# Editing a nanobody against a Lactobacillus transcriptional regulator

The target is a helix-turn-helix transcriptional regulator from Lactobacillus.

Target sequence: MNNTIWWKNVEKIMHKRNITVYRLSKLSGVKETTLRWYKQGTEPTLSNACKIADALGVSLDDLRGGNEDGNSCRQSRASRSCGSDYD

Starting nanobody, numbered sequentially: QVQLVESGGGLVQPGGSLRLSCAASGFTFRNYDMNWVRQPPGKGLEWVSDITSKRNITTYVDSVEGRFTIIRDNDKKMVYLQMTSLKTEDTAVYYCAKDGREGSERPYDHEGQGTQVTVSS

Here is the predicted structure of the unmutated complex.
């Protein structure tokens, strides 16, 4: 998982919805200190990424930069397919 | 005491550029993520950008991505916002803000008077 794009997408949603790191911690059950390490670039576990996605009401694909614009995981589609078993 | 002093605002035409500065004191600057937020006329505060204390990871609200660049200088205890391709909707008072403490329901702390940016033809 691209940890810089991932948290950037989380953060944008948080700011749009006025959700603080503290509030996200309460909603997701992930410790606030852990969330702050993700902000600093630490890669999340799959379990915690799912909890965060569920708390925000989005999919993991939405957080991984499933769009084309800022996307490291989804490199140019002209050169290769990034997606294999996306739903 | 935490002090944040913003400067560099002004009146510019659409498509113009400005560089905002924020001088910080009263806290260990290099340990805190820093933010720019803005207040458009008649509206509440709107988050614009942040830069992390570790690795200088930058994030932007979608409406400014590609046009604004946040920069920090830990030696000078300064945060900057380089703005290009300015639009009339960028008109606002701009504040820099220290990231909020763990356990706080406030997402960031701002203490300065802000600096006015007006984009008008």
């Amino acid at each position: 998982m691209n940890n810089t794009i991932w948290w950037k997408n989380v953060e944008k949603i948080m700011h749009k919805r006025n959700i603080t790191v503290y509030r996200l911690s309460k909603l997701s059950g992930v410790k606030e200190t852990t969330l702050r390490w993700y902000k600093q670039g630490t890669e999340p576990t799959l379990s915690n990424a799912c909890k965060i996605a569920d708390a925000l009401g989005v999919s993991l694909d939405d957080l991984r930069g499933g769009n084309e614009d800022g996307n490291s995981c989804r490199q140019s589609r002209a050169s290769r397919s990034c997606g294999s078993d996306y739903d | 005491q935490v002090q944040l002093v913003e400067s560099g605002g002004g009146l510019v035409q659409p498509g113009g550029s400005l560089r905002l500065s924020c001088a910080a004191s009263g806290f260990t600057f290099r340990n805190y993520d820093m933010n720019w937020v803005r207040q458009p006329p008649g509206k509440g505060l709107e988050w614009v950008s942040d830069i992390t204390s570790k690795r200088n990871i930058t994030t932007y609200v979608d409406s400014v991505e590609g046009r604004f660049t946040i920069i920090r200088d830990n030696d000078k205890k300064m945060v900057y916002l380089q703005m290009t391709s300015l639009k009339t909707e960028d008109t606002a008072v701009y504040y820099c803000a220290k990231d909020g403490r763990e356990g706080s329901e406030r997402p960031y702390d701002h203490e300065g008077q802000g600096t006015q940016v007006t984009v008008s033809s």

The structures and binding effects described here, however plausible, are computed rather than measured.

## Step 1: Tryptophan at 59 and 104

Q: Is a nanobody with tryptophan in place of both Thr59 and Ser104 going to bind worse?

A: Yes, it is predicted to bind far worse. Thr59 rests against target Lys8 and Lys12, while Ser104 grazes target Thr20 and Tyr22. The variant has no reliable pose, perhaps because one or both large rings fit poorly.

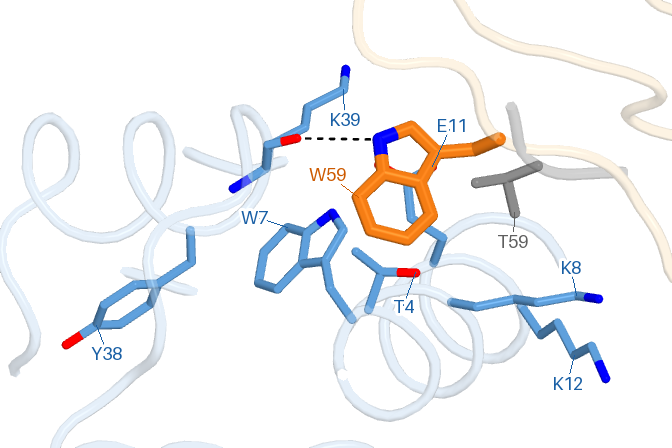
Tryptophan (orange) in place of Thr59 (gray), with target residues in blue, including Lys8, Glu11 and Lys12. Throughout, dashed lines are the polar contacts of just the one model drawn; only those that persist from model to model count as bonds in the text.

## Step 2: Isoleucine at 58, valine at 103

Q: Do isoleucine in place of Thr58 and valine in place of Gly103 improve binding?

A: No, predicted binding falls sharply. The original residues make backbone hydrogen bonds to target Lys8 and Glu32, respectively, and the variant cannot be placed with confidence. Valine may forbid a backbone shape that glycine allows, though neither edit is tested alone.

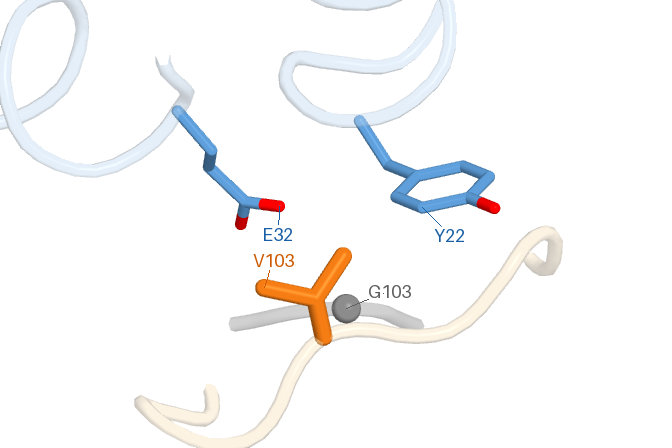
Valine in place of Gly103, with target Tyr22 and Glu32.

## Step 3: Aspartate at 52, arginine at 102

Q: Do aspartate in place of Thr52 and arginine in place of Glu102 hurt binding?

A: Yes, they hurt modelled binding. Thr52 lies against target Lys39 and Gln40, and Glu102 sits by the like-charged target Glu32. Both new charges look complementary, yet no dependable pose emerges to explain the loss.

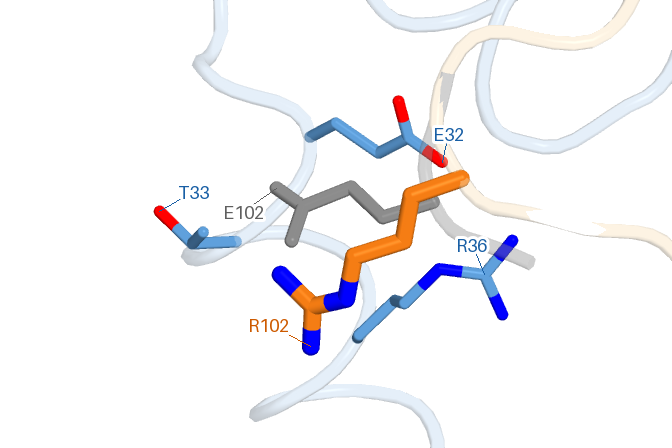
Arginine in place of Glu102, with target Glu32, Thr33 and Arg36.

## Step 4: Aspartate at 31

Q: Does aspartate in place of Asn31 make the binder stick better?

A: No, predicted binding stays roughly where it was. Neither side chain keeps in contact with the target, so the added charge has no evident partner. The starting design remains the baseline.

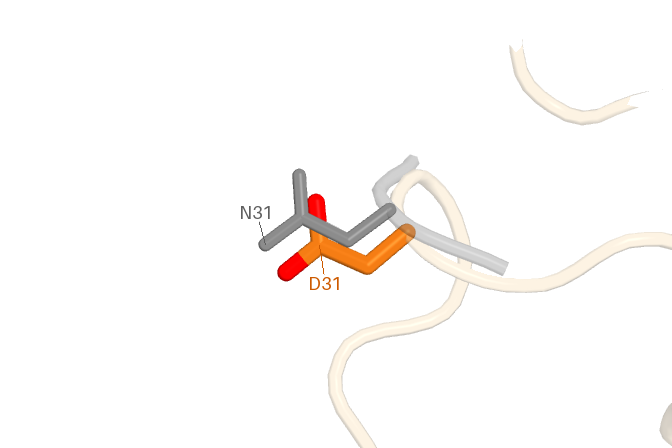
Aspartate in place of Asn31, with no target residue close enough to draw.

## Step 5: Isoleucine at 50, alanine at 99

Q: What is the expected outcome of isoleucine in place of Asp50 and alanine in place of Asp99?

A: Binding is predicted to improve, and this variant becomes the baseline. Asp50 forms a salt bridge with target Lys39 but also sits near the negative target Glu11. Ile50 instead lies against that glutamate, plausibly relieving repulsion. Ala99 gives up salt bridges to target Arg36 and Lys39.

Elsewhere, binder Thr59 gains contact with target Glu11, and binder Glu102 with target Arg36. Binder Thr52 and Lys54 ease away from target Lys39 and Trp37, respectively. This step alone cannot divide the credit.

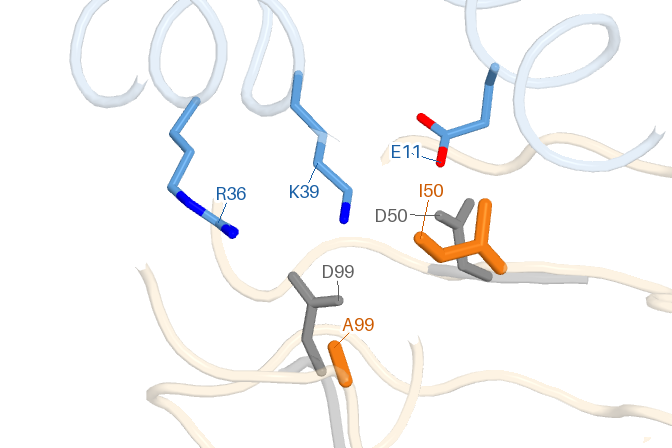
Isoleucine in place of Asp50 and alanine in place of Asp99, with target Glu11, Arg36 and Lys39.

## Step 6: Threonine at 53, serine at 57

Q: Would threonine in place of Ser53 and serine in place of Ile57 strengthen the grip?

A: No, the modelled grip is much weaker. Ile57 leans on target Gln40, which binder Ser53 only brushes. Losing isoleucine's nonpolar bulk may matter, but the variant's placement is too uncertain to tell.

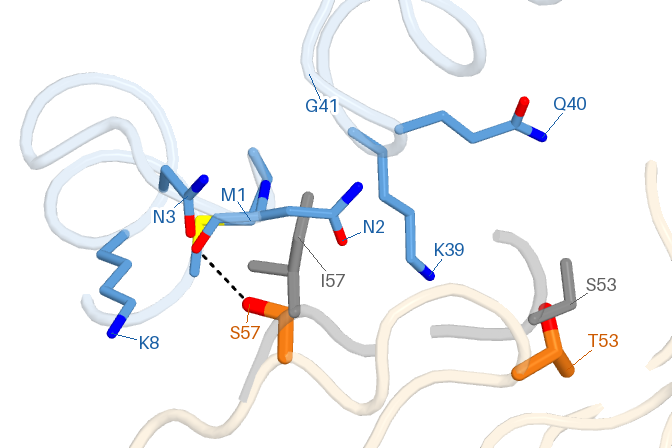
Threonine in place of Ser53 and serine in place of Ile57, with target residues including Lys8, Lys39 and Gln40.

## Step 7: Glutamate at 106

Q: Is the variant with glutamate in place of Arg106 going to bind worse?

A: Yes, it is predicted to bind worse. Either residue only skims Thr20 in a target loop, so the contacts do not explain the cost of reversing this charge.

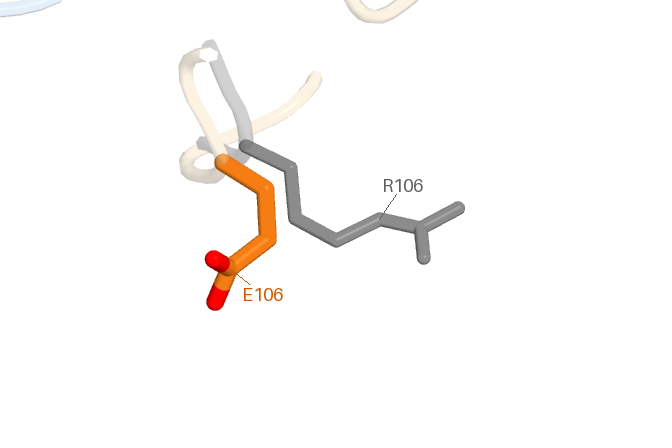
Glutamate in place of Arg106, with no target residue near enough to show.

## Step 8: Tryptophan at 52, asparagine at 102

Q: Do tryptophan in place of Thr52 and asparagine in place of Glu102 improve binding?

A: No, computed binding is far worse. Thr52 now lightly touches target Lys39 and Gln40, while Glu102 rests against target Glu32 and Arg36. The variant finds no convincing pose. Tryptophan may be too large, or asparagine too short to keep glutamate's contacts.

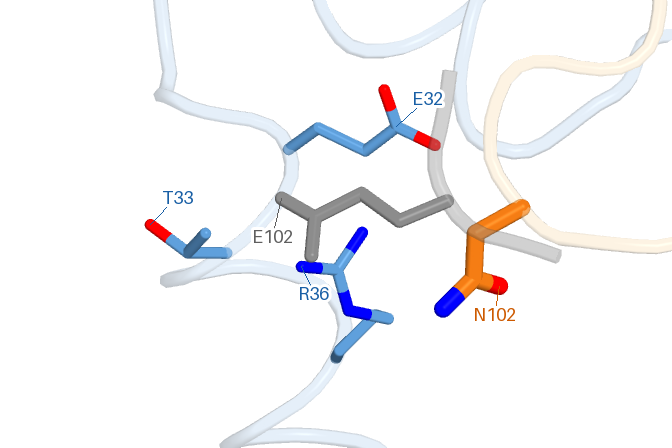
Asparagine in place of Glu102, with target Glu32, Thr33 and Arg36.

## Step 9: Tryptophan at 56, valine at 103

Q: Do tryptophan in place of Asn56 and valine in place of Gly103 hurt binding?

A: Yes, predicted binding suffers badly. Asn56 has no lasting target contact, whereas the Gly103 backbone hydrogen-bonds to target Glu32. As in step 2, no reliable pose results, which casts suspicion on the shared valine without isolating it.

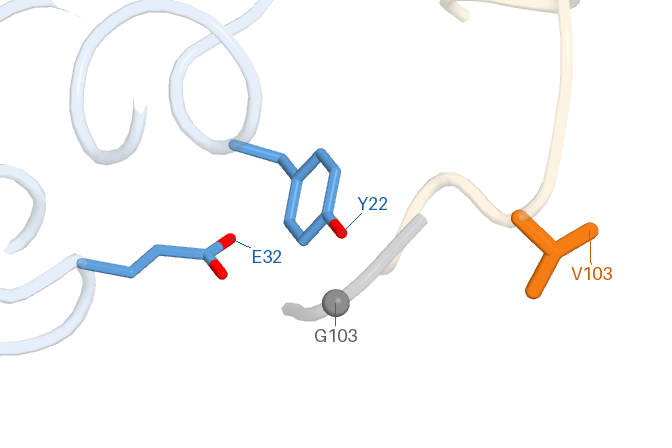
Valine in place of Gly103, laid onto the earlier design's pose, with target Tyr22 and Glu32.

## Step 10: Alanine at 100

Q: Does alanine in place of Gly100 make the binder stick better?

A: Yes, it improves predicted binding and joins the baseline. Both residues merely graze target Arg36, so the contacts offer no explanation. Alanine allows fewer backbone shapes than glycine and may steady this binder loop.

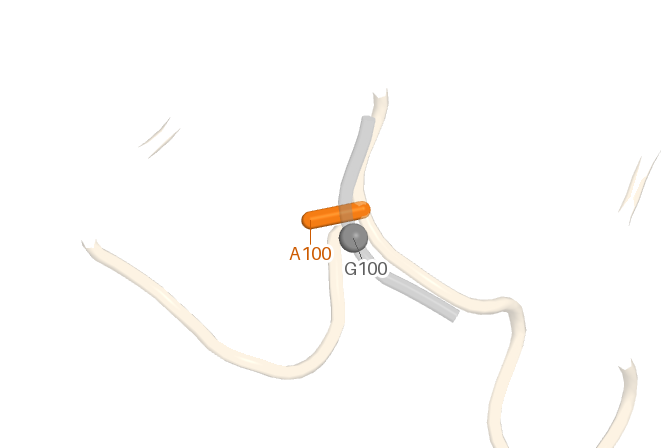
Alanine in place of Gly100, with no target residue close enough to draw.

## Step 11: Glycine at 53, leucine at 106

Q: What is expected from glycine in place of Ser53 and leucine in place of Arg106?

A: Predicted binding is greatly impaired relative to the baseline. The two positions keep their faint contacts with target Gln40 and Thr20, respectively. Binder Thr52 regains contact with target Lys39, but binder Asp33 loses its hydrogen bond to target Gln40. The harm may therefore be indirect, and either edit could contribute.

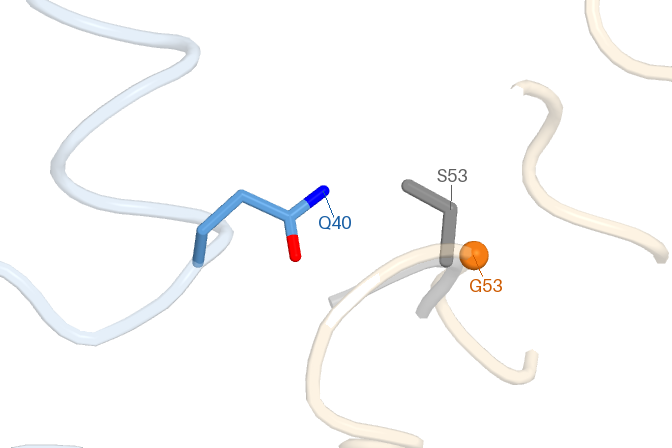
Glycine in place of Ser53, with target Gln40.

## Step 12: Glutamine at 102

Q: Would glutamine in place of Glu102 strengthen the grip?

A: No, modelled binding stays about the same, and the baseline keeps glutamate. Both side chains lie against target Glu32, Thr33 and Arg36. Glutamine removes the like charge beside the first, but loses hydrogen bonds to the second and a salt bridge to the third. These effects may cancel.

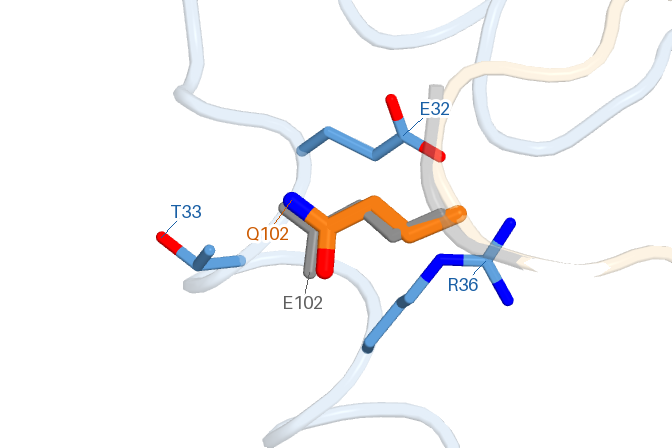
Glutamine in place of Glu102, with target Glu32, Thr33 and Arg36.

## Step 13: Aspartate at 31 and 99

Q: Is the variant with aspartate in place of both Asn31 and Ala99 going to bind worse?

A: No, it is predicted to bind better, and both edits enter the baseline. Ala99 has no steady target contact, whereas Asp99 restores the salt bridges to Arg36 and Lys39 on a target helix. Position 31 still has no partner, and its edit alone changes little in step 4, so Asp99 probably supplies the gain. That in turn suggests that Ile50 drives the improvement in step 5.

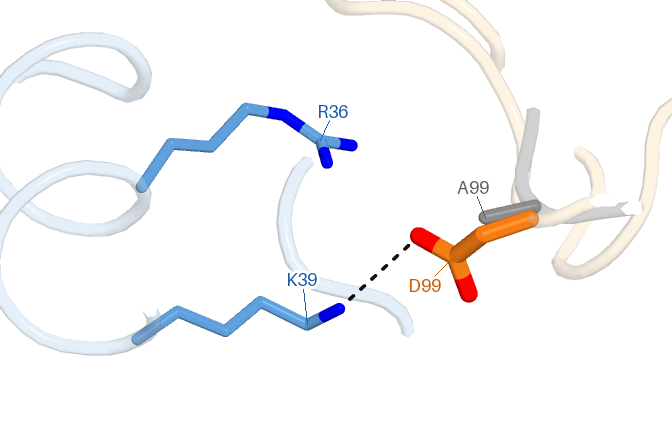
Aspartate in place of Ala99, with target Arg36 and Lys39.

## Step 14: Glycine at 54

Q: Does glycine in place of Lys54 improve binding?

A: No, computed binding is worse. The backbone hydrogen bond to target Gln40 survives, but the packing against that residue disappears. Lysine's long side chain apparently provides useful surface, and glycine may also loosen the loop.

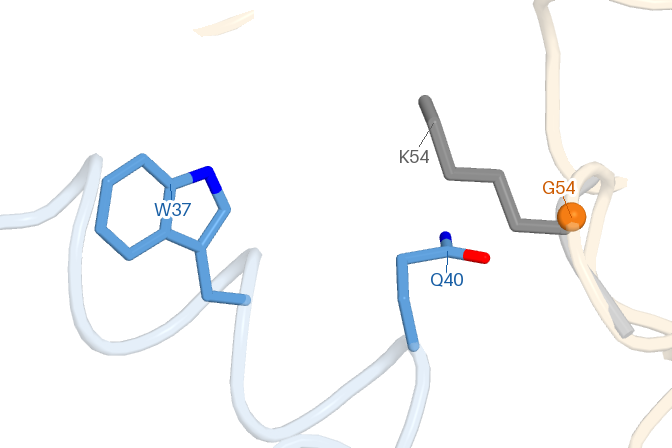
Glycine in place of Lys54, with target Trp37 and Gln40.

## Step 15: Methionine at 50

Q: Does methionine in place of Ile50 hurt binding?

A: Yes, it hurts predicted binding. Methionine keeps the contact with target Glu11 and also reaches target Lys39. Extra contact need not help: the longer, more flexible chain may crowd a lysine already paired with binder Asp33 and Asp99.

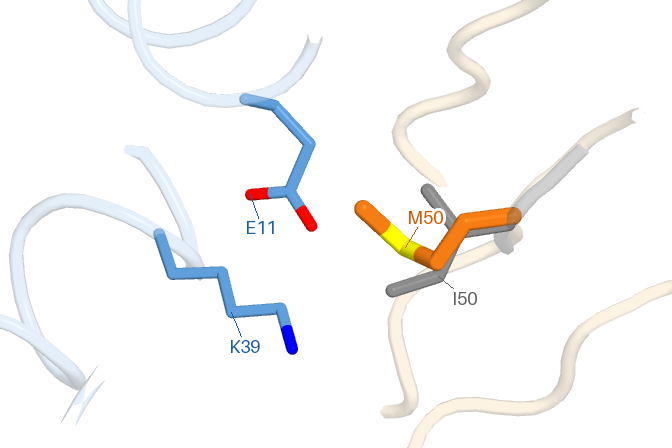
Methionine in place of Ile50, with target Glu11 and Lys39.

## Step 16: Asparagine at 55, tyrosine at 59

Q: Do asparagine in place of Arg55 and tyrosine in place of Thr59 make the binder stick better?

A: No, modelled binding is much worse. Position 55 shifts its hydrogen bond from the backbone of target Gly41 to that of target Gln40. Tyr59 keeps contact with target Lys8 and Glu11, trades target Lys12 for Trp7, and hydrogen-bonds to the backbone of target Lys39. Binder Thr52 and Asp62 gain contacts, but binder Thr58 loses its backbone hydrogen bond to target Lys8. The ring may displace that stretch of binder, though its effect is not isolated.

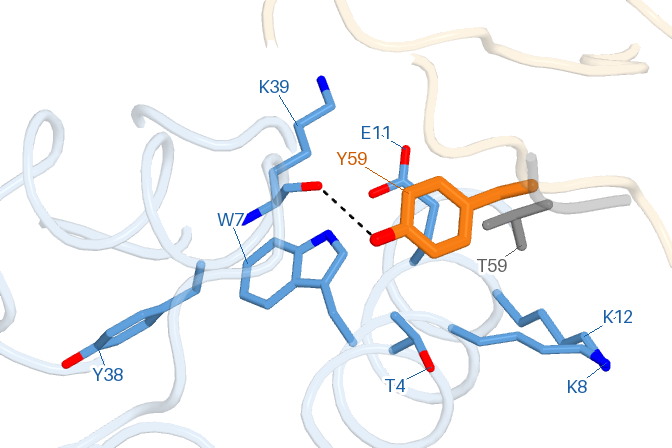
Tyrosine in place of Thr59, with target residues including Trp7, Lys8, Glu11 and Lys39.

## Step 17: Threonine at 33, tyrosine at 58

Q: What is expected from threonine in place of Asp33 and tyrosine in place of Thr58?

A: Predicted binding falls far below the baseline. Thr33 keeps the hydrogen bond to target Gln40 but cannot form aspartate's salt bridge with target Lys39. Tyr58 retains the backbone hydrogen bond to target Lys8. The lost charge is a plausible cause, although tyrosine's bulk may contribute.

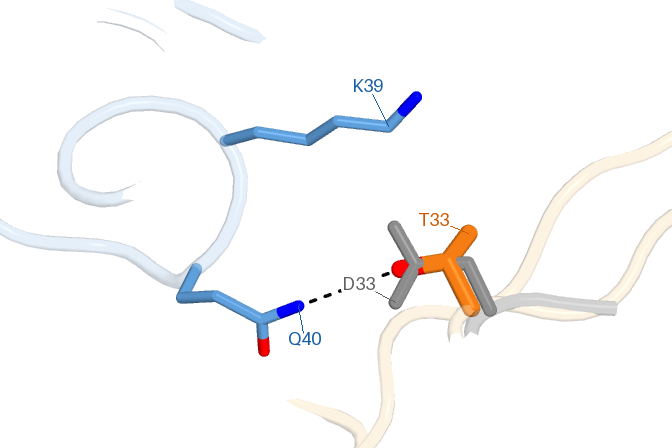
Threonine in place of Asp33, with target Lys39 and Gln40.

## What this target wants from a binder

The best design comes from step 13, with aspartate in place of Asn31, isoleucine in place of Asp50 and alanine in place of Gly100. It is predicted to bind far better than the start, through a confidently modelled interface.

Final sequence: QVQLVESGGGLVQPGGSLRLSCAASGFTFRDYDMNWVRQPPGKGLEWVSIITSKRNITTYVDSVEGRFTIIRDNDKKMVYLQMTSLKTEDTAVYYCAKDAREGSERPYDHEGQGTQVTVSS

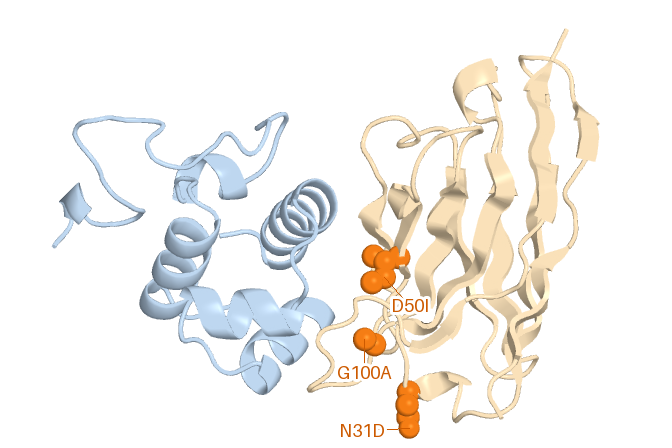
The final complex, with the target pale blue, the binder pale orange and side chains that differ from the start as orange spheres.

The predictions favor acidic side chains facing the target's basic helix residues: Asp33 at target Lys39, Asp99 at target Arg36 and Lys39, and Asp62 and Glu65 at target Lys12. Beside target Glu11, however, position 50 does best with uncharged, branched isoleucine. Alanine is preferred to glycine at 100, while 102 accepts glutamate or glutamine.

The favored design also surrounds target Gln40 and Gly41 with binder Thr52, Lys54, Arg55 and Ile57, and keeps backbone hydrogen bonds from binder Thr58 and Gly103. Binder Trp47, Glu105 and Pro107 add contacts with target His15, Tyr22 and Thr20, respectively.

The predictions disfavor methionine at 50, glycine at 54 and glutamate at 106. Less certainly, because the edits come in pairs, they argue against large rings at 52, 58 or 59, valine at 103, and losing the charge at 33.